Engineer: The target is a DUF192 domain-containing protein from Candidatus Woesearchaeota.

Target sequence: MAYMDTVMIKNASKGIVISEAARLCTSRASKIRGLMFSQPKDLVFAFKEEQPISLHMLFVFFPIDVVFLNSEMRVTGLRKGAMPFASLIRGHGKYVLELRAGTIARTKVGVGDGVEIRVSANAYPEHI

Starting binder: DEFEEFFEGLQDAGPPMSPEFIEALREYARDESQDPELRRLAGDLADASEAILEYLEANGLTYDTAPGELTEEQQDDLADIFGEHVPEEFLLN

The two are predicted to dock like this:
Amino acid sequence: MAYMDTVMIKNASKGIVISEAARLCTSRASKIRGLMFSQPKDLVFAFKEEQPISLHMLFVFFPIDVVFLNSEMRVTGLRKGAMPFASLIRGHGKYVLELRAGTIARTKVGVGDGVEIRVSANAYPEHI
Amino acid sequence: DEFEEFFEGLQDAGPPMSPEFIEALREYARDESQDPELRRLAGDLADASEAILEYLEANGLTYDTAPGELTEEQQDDLADIFGEHVPEEFLLN
Repeated sequence: MAYMDTVMIKNASKGIVISEAARLCTSRASKIRGLMFSQPKDLVFAFKEEQPISLHMLFVFFPIDVVFLNSEMRVTGLRKGAMPFASLIRGHGKYVLELRAGTIARTKVGVGDGVEIRVSANAYPEHI
Repeated sequence: DEFEEFFEGLQDAGPPMSPEFIEALREYARDESQDPELRRLAGDLADASEAILEYLEANGLTYDTAPGELTEEQQDDLADIFGEHVPEEFLLN
């Protein structure tokens, strides 16, 4: 039985909610699994420290938007509409947002924007 | 960048998990002029693709099955199969 950490994500600089319920991935295994073989959903990858990050799209069959955040929760890089399957996305940060395609445009996320991440008040185990 | 070129080249190898895709990965793995780590990754991905195909066939599915047609248990099983074949250090920095 596995509990899923769910977070709310907001563009604090612009006051627009990015995601009401994104899955938080802190372990290496959860980050590798990511969106492989799944339907579209929002994820947050969290690392222990700022570092170079390379992401693959292997067995991800839909486009996504990607946002890199530094340790101060500011956007350091972004990629709109990363192509499914055969893309390698690179950036630098401590957090990565993997979002439904079109989210960056809808929420006006730009480099330098502040992002807020909060534990969702309504998170429940996926089993139930 | 050799890794970037490798991933971009997968687009030209054929549909994911197709015979053409798997054959292209095996050919890359045999090519002694390629980077040894990428050769290993290519072999691991070919192995993973074959194991995924075996799983799909055992469940009455094909490589054309859309992710939305998979149960959550099937999605978990496929991700586990992938993780058993491909070391995590090649797929996330």

Analyst: Every structure and effect on binding here is computed, presumably a fair estimate but never a measurement.

Engineer: The first binder swap is p.Phe82Gln. In helix 4, Phe82 rests against the target's Met36, Leu58 and Phe59. What happens?

Analyst: The design is predicted to bind far worse, so the start remains the working design. No reliable placement on the target emerges. A polar amide is probably a poor substitute for an aromatic ring among these hydrophobic side chains.

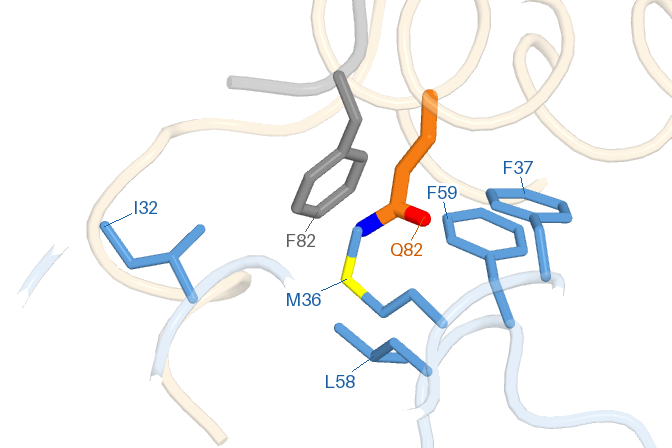
The p.Phe82Gln swap, old side chain gray and new orange, with target Ile32, Met36, Phe37, Leu58 and Phe59 in blue. These views use one predicted model apiece and draw its polar contacts as dashes; the text counts only contacts that most of the models share.

Engineer: What about p.Pro16Leu? This loop proline touches target Phe61 and Phe85.

Analyst: It ranks worse, and proline stays. Leucine keeps both partners and adds target Phe59, while binder Leu10 gains target Phe85 and binder Phe7 loses target Hi​s56. Proline's rigidity may matter more to this loop than extra contact.

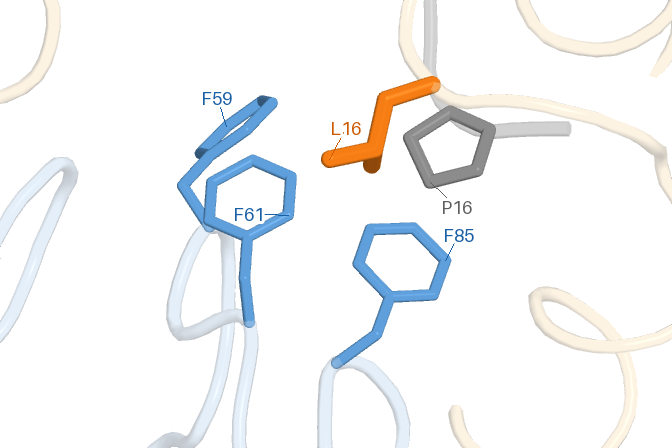
The p.Pro16Leu swap with target Phe59, Phe61 and Phe85.

Engineer: Next is p.Phe3Lys + p.Leu45Arg. Phe3 in helix 1 grazes target Leu88 and Arg90, and Leu45 in helix 3 meets target Leu58.

Analyst: That pair ranks far worse and is dropped. The binder's position becomes uncertain. Positive charge could be unwelcome beside the target's Arg90 or its hydrophobic Leu58, but the effects cannot be separated.

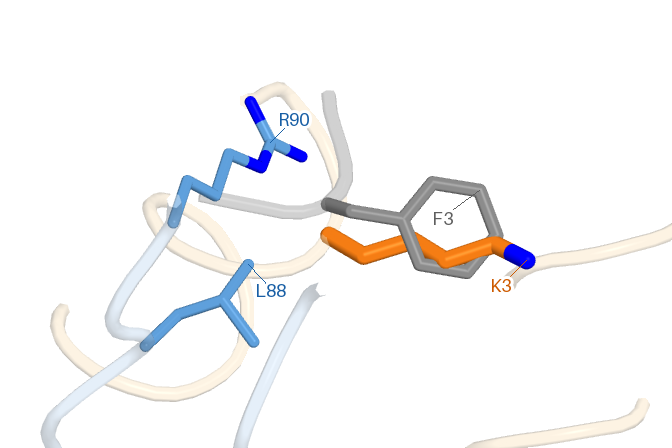
The p.Phe3Lys swap, overlaid on the earlier design's pose, with target Leu88 and Arg90.

Engineer: And p.Asp1Ile? Asp1, at the binder's N-terminus, forms a salt bridge with target Arg90.

Analyst: Predicted binding is worse, so aspartate stays. Isoleucine finds no lasting partner, although binder Gln75 gains a hydrogen bond to target Arg33. Losing the charge pair is the likely cost.

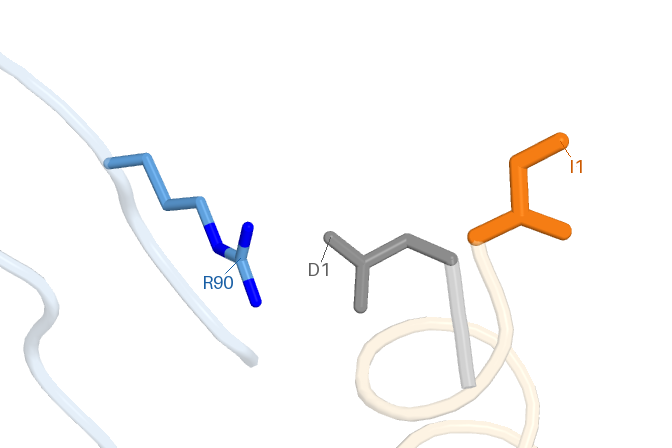
The p.Asp1Ile swap with target Arg90.

Engineer: Take p.Phe7Met + p.Ile52Arg + p.Phe82Leu. Phe7 in helix 1 contacts target His56, Leu58 and Leu88, Ile52 in helix 3 contacts target Phe37 and Phe59, and Phe82 covers target Met36, Leu58 and Phe59.

Analyst: This design ranks far worse, and none of it is kept. It has no dependable bound arrangement. Removing two rings while putting a charge against a hydrophobic surface plausibly undermines the interface, though no single swap can be blamed.

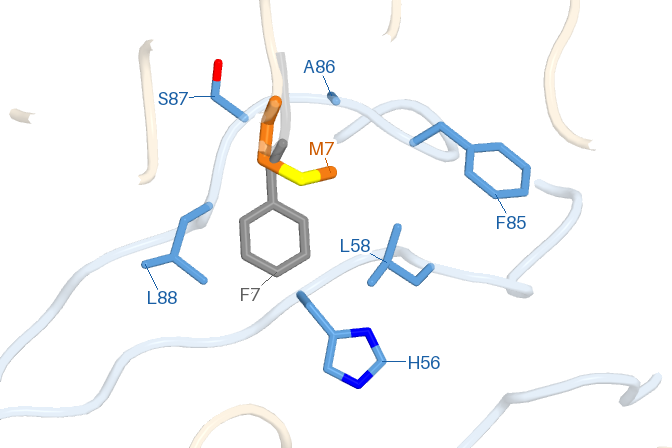
The p.Phe7Met swap with target residues including His56, Leu58 and Leu88.

Engineer: How does p.Leu10Met + p.Pro16Thr fare? Leu10 in helix 1 only brushes target Leu58 and Phe85, while Pro16 lies against target Phe61 and Phe85.

Analyst: It is predicted to bind worse and is set aside. Met10 has no consistent contact, and Thr16 touches target Phe59 and Phe85. Binder Phe7 loses target His56, while binder Gln75 hydrogen-bonds to target Arg33. A preference for proline would fit again, but the methionine may contribute.

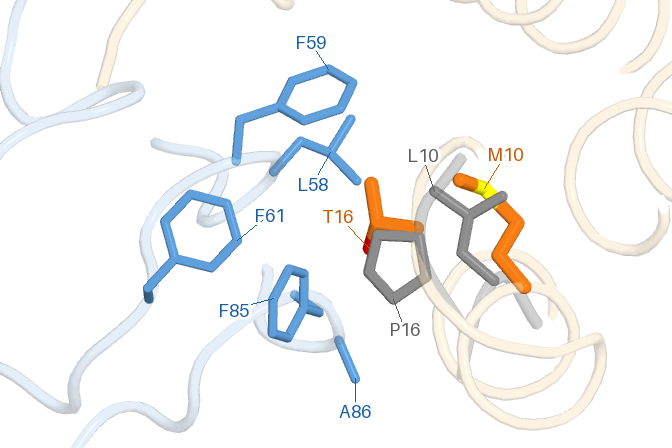
The p.Leu10Met + p.Pro16Thr swaps with target Leu58, Phe59, Phe61, Phe85 and Ala86.

Engineer: Now p.Leu10Tyr + p.Phe82Leu, changing the light contact with target Leu58 and Phe85 and the ring over target Met36, Leu58 and Phe59?

Analyst: The ranking is far worse, leaving the working design unchanged. The complex is too uncertain to read contacts from. Leucine may be too small to replace Phe82, although the bulkier Tyr10 could also interfere.

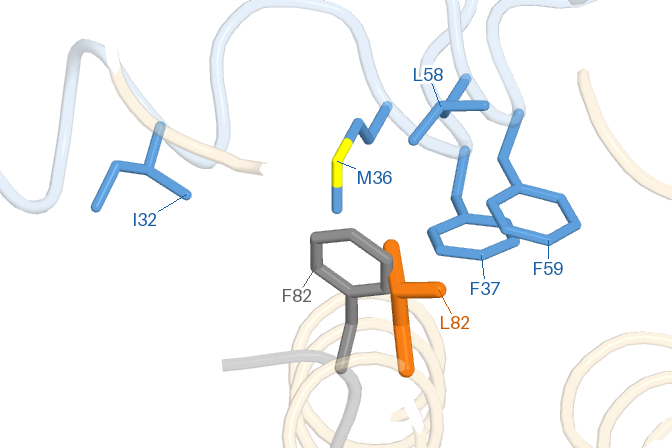
The p.Phe82Leu swap with target Ile32, Met36, Phe37, Leu58 and Phe59.

Engineer: What of p.Phe7Tyr + p.Pro15Arg? Phe7 touches target His56, Leu58 and Leu88, and Pro15, in a loop, has no regular partner.

Analyst: This is predicted to bind better and becomes the working design. Tyr7 lies against target Leu58, Phe85, Ala86 and Ser87, hydrogen-bonding to the backbone of Phe85 and Ala86. Arg15 makes no stable contact. Binder Tyr63 gains target Phe37 and a hydrogen bond to the target's Leu58 backbone, while binder Leu45 loses its packing there. The new hydrogen bonds may help, but so may a change in the loop.

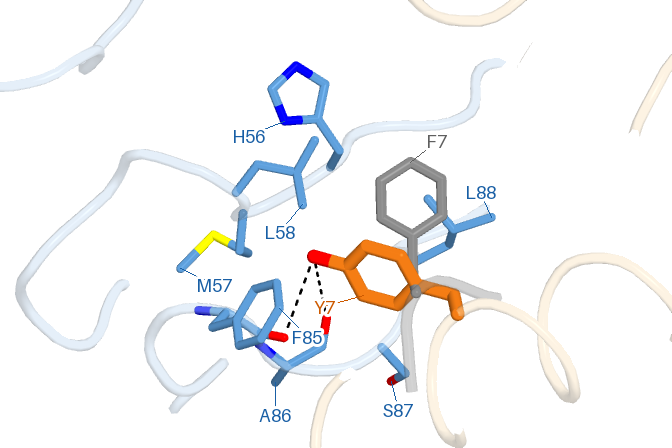
The p.Phe7Tyr swap with target residues including Leu58, Phe85, Ala86 and Ser87.

Engineer: Then comes p.Phe3Trp. In the working design, Phe3 leans on target Leu88.

Analyst: Tryptophan ranks worse and is not kept. It merely skims target Leu88 and Arg90, and binder Tyr63 loses its new contacts with target Phe37 and Leu58. The larger ring may fit poorly and shift the binder.

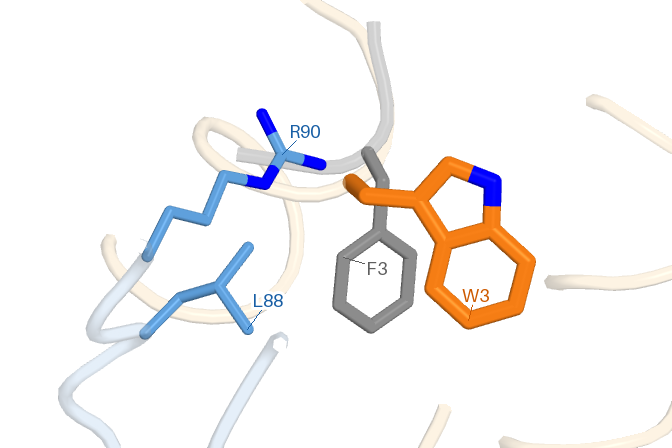
The p.Phe3Trp swap with target Leu88 and Arg90.

Engineer: And p.Glu8Gln, at a helix 1 position with no persistent target contact?

Analyst: It ranks about the same, so Glu8 stays. Glutamine finds no partner either, which probably explains the indifference. Elsewhere, binder Pro16 gains target Leu58 and Phe59, while binder Asp1 loses its salt bridge.

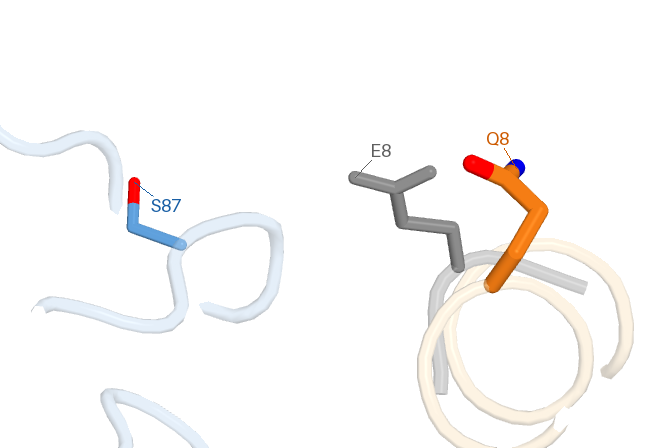
The p.Glu8Gln swap with target Ser87.

Engineer: Consider p.Asp1Glu + p.Gln11Arg. Asp1 pairs with target Arg90. Gln11 in helix 1 touches target Phe85 and Ala86 and hydrogen-bonds to the Phe85 backbone.

Analyst: Predicted binding is far worse, and both are discarded. Glu1 preserves the salt bridge, but Arg11 retains only target Ala86. Binder Tyr63 also loses target Phe37, Phe61 and its hydrogen bond to Leu58. The lost backbone bonds suggest an explanation, though neither swap is tested alone.

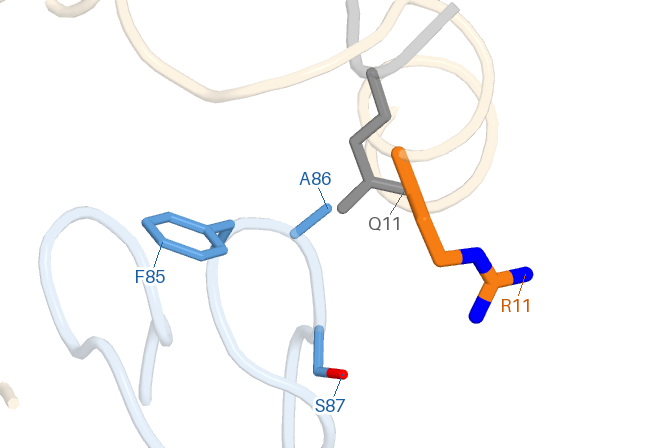
The p.Gln11Arg swap with target Phe85, Ala86 and Ser87.

Engineer: Next, p.Phe3Tyr + p.Tyr7Phe + p.Gln75Lys. Phe3 touches target Leu88. Tyr7 contacts target Leu58 and Phe85 through Ser87, with its backbone hydrogen bonds. Gln75 in helix 4 meets target Arg33.

Analyst: Together they rank better, giving a new working design. Tyr3 grazes target Leu88 and Arg90, and Phe7 sits against target Leu58 and Leu88. Lys75 touches target Arg33 despite their like charges, and also lies along target Phe37 and hydrogen-bonds to its backbone. That bond may outweigh the repulsion, but the credit belongs to the set. Tyr7's hydrogen bonds appear dispensable in this combination.

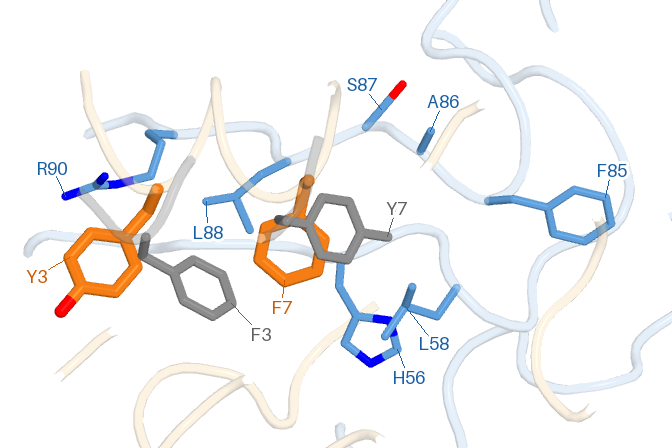
The p.Phe3Tyr + p.Tyr7Phe swaps with target residues including Leu58, Phe85, Leu88 and Arg90.

Engineer: What does p.Ile52Met do? Ile52 now contacts only target Phe59.

Analyst: Methionine is predicted to bind better and joins the working design. It reaches both Phe37 and Phe59 on the target, although binder Arg15 loses target Phe85. A longer, flexible, unbranched side chain probably spans the two rings more easily while keeping the contact hydrophobic.

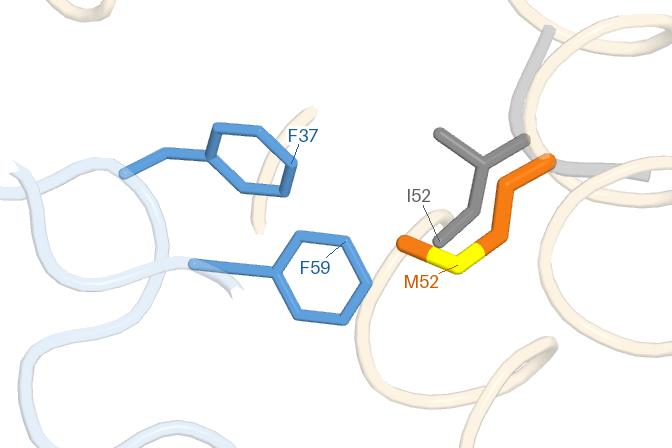
The p.Ile52Met swap with target Phe37 and Phe59.

Engineer: How about p.Glu88Leu? Glu88, in the binder's C-terminal loop, forms a salt bridge with target Arg28.

Analyst: That ranks worse, so glutamate remains. The new leucine hardly reaches target Arg28 and cannot pair with its charge, which likely accounts for the decline.

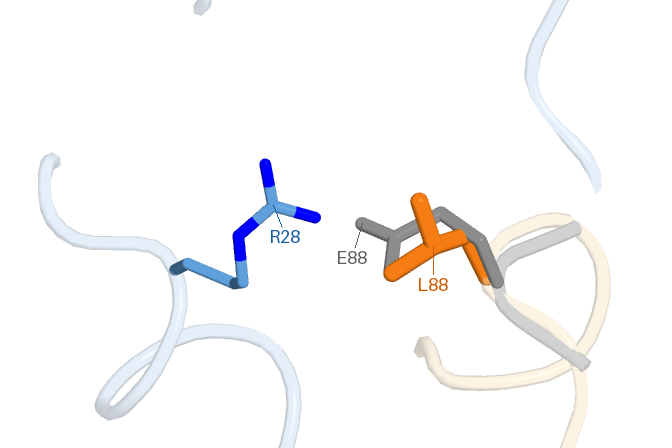
The p.Glu88Leu swap with target Arg28.

Engineer: Now p.Leu45Phe + p.Lys75Arg + p.Leu78Ala. Leu45 brushes target Leu58, Lys75 contacts target Arg33 and Phe37, and Leu78 in helix 4 rests on that same Phe37.

Analyst: The combination is predicted to bind far worse and is dropped. Binder Phe45 settles against target Leu58, which binder Phe7 loses. Arg75 hydrogen-bonds to the backbone of target Gly34 and Met36 but sits near the target's positive Arg33 and Lys41. Ala78 still touches target Phe37. Repulsion, competition for Leu58 or alanine's smaller surface could each contribute.

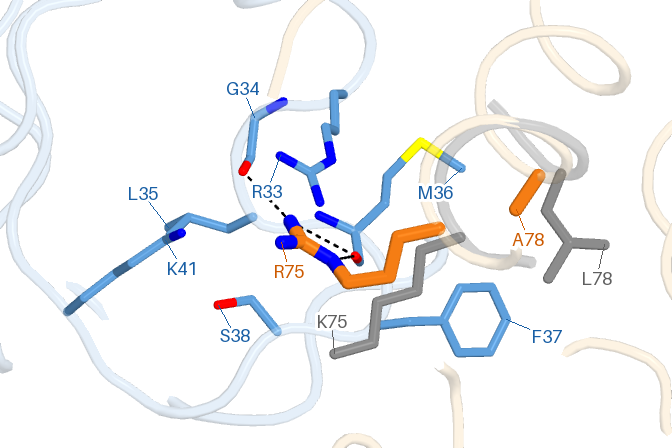
The p.Lys75Arg + p.Leu78Ala swaps with target residues including Arg33, Gly34, Met36, Phe37 and Lys41.

Engineer: And p.Pro16Met + p.Pro67Met + p.Phe82His? Pro16 touches target Leu58, Phe59 and Phe85, and loop residue Pro67 touches target Phe37 and Phe61. Phe82 covers target Met36, His56, Leu58 and Phe59.

Analyst: It ranks far worse, so the working design stands. Both methionines keep the prolines' partners, with Met67 adding target Ser38, but His82 holds only target Met36. The more polar ring probably suits this patch poorly, and looser loops may add to the cost.

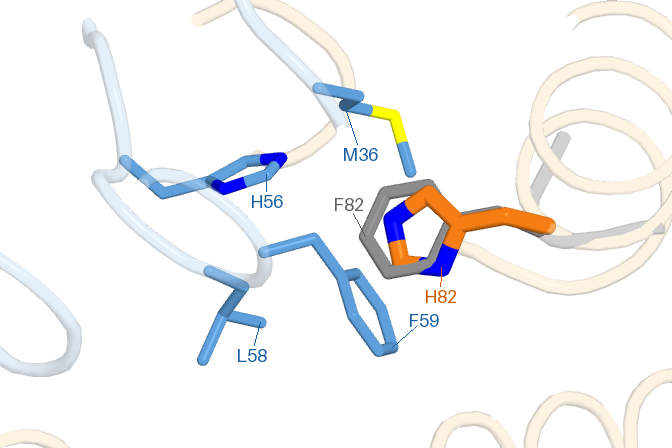
The p.Phe82His swap with target Met36, His56, Leu58 and Phe59.

Engineer: Which design is best overall?

Analyst: The one carrying p.Phe3Tyr + p.Pro15Arg + p.Ile52Met + p.Gln75Lys, with position 7 back at phenylalanine. It ranks far better than the start, and its interface is predicted with confidence.

Final binder: DEYEEFFEGLQDAGRPMSPEFIEALREYARDESQDPELRRLAGDLADASEAMLEYLEANGLTYDTAPGELTEEQKDDLADIFGEHVPEEFLLN

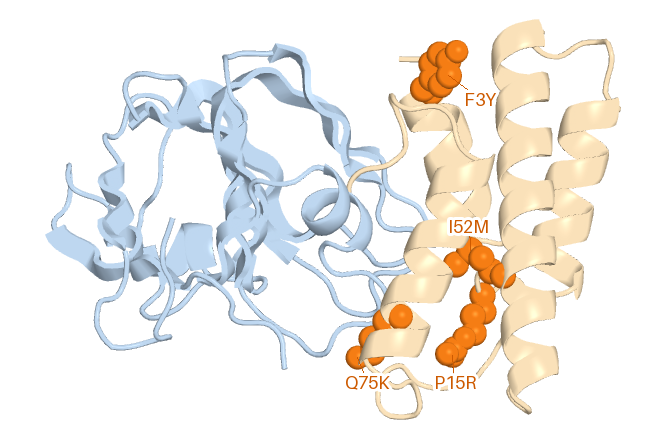
The final complex, target pale blue and binder pale orange, with side chains that differ from the start as orange spheres.

Engineer: What does this target want from a binder?

Analyst: The predictions favor hydrophobic cover over the target's Met36, Phe37, Leu58, Phe59, Phe61 and Phe85. On the binder, that means phenylalanine at 82, proline at 16, phenylalanine or tyrosine at 7, and methionine at 52, the only gain traced to a single swap. Binder Met17, Pro67 and Leu78 add to that cover, while the unvaried Leu91, Leu92 and Asn93 supply packing and hydrogen bonds around target Ile32 and His56.

Around this patch, the predictions favor acidic binder residues facing target arginines: Asp1 and Glu89 for Arg90, Glu88 for Arg28, and Glu72 and Asp76 for Arg33. Lysine fits at binder position 75, where it reaches the target's backbone.

They disfavor hydrophobic replacements for binder Asp1 or Glu88, tryptophan at 3, and giving up Pro16. Every design lacking Phe82 ranks far worse. So do those with arginine at 11, 45, 52 or 75, although each of those arginines comes with other swaps.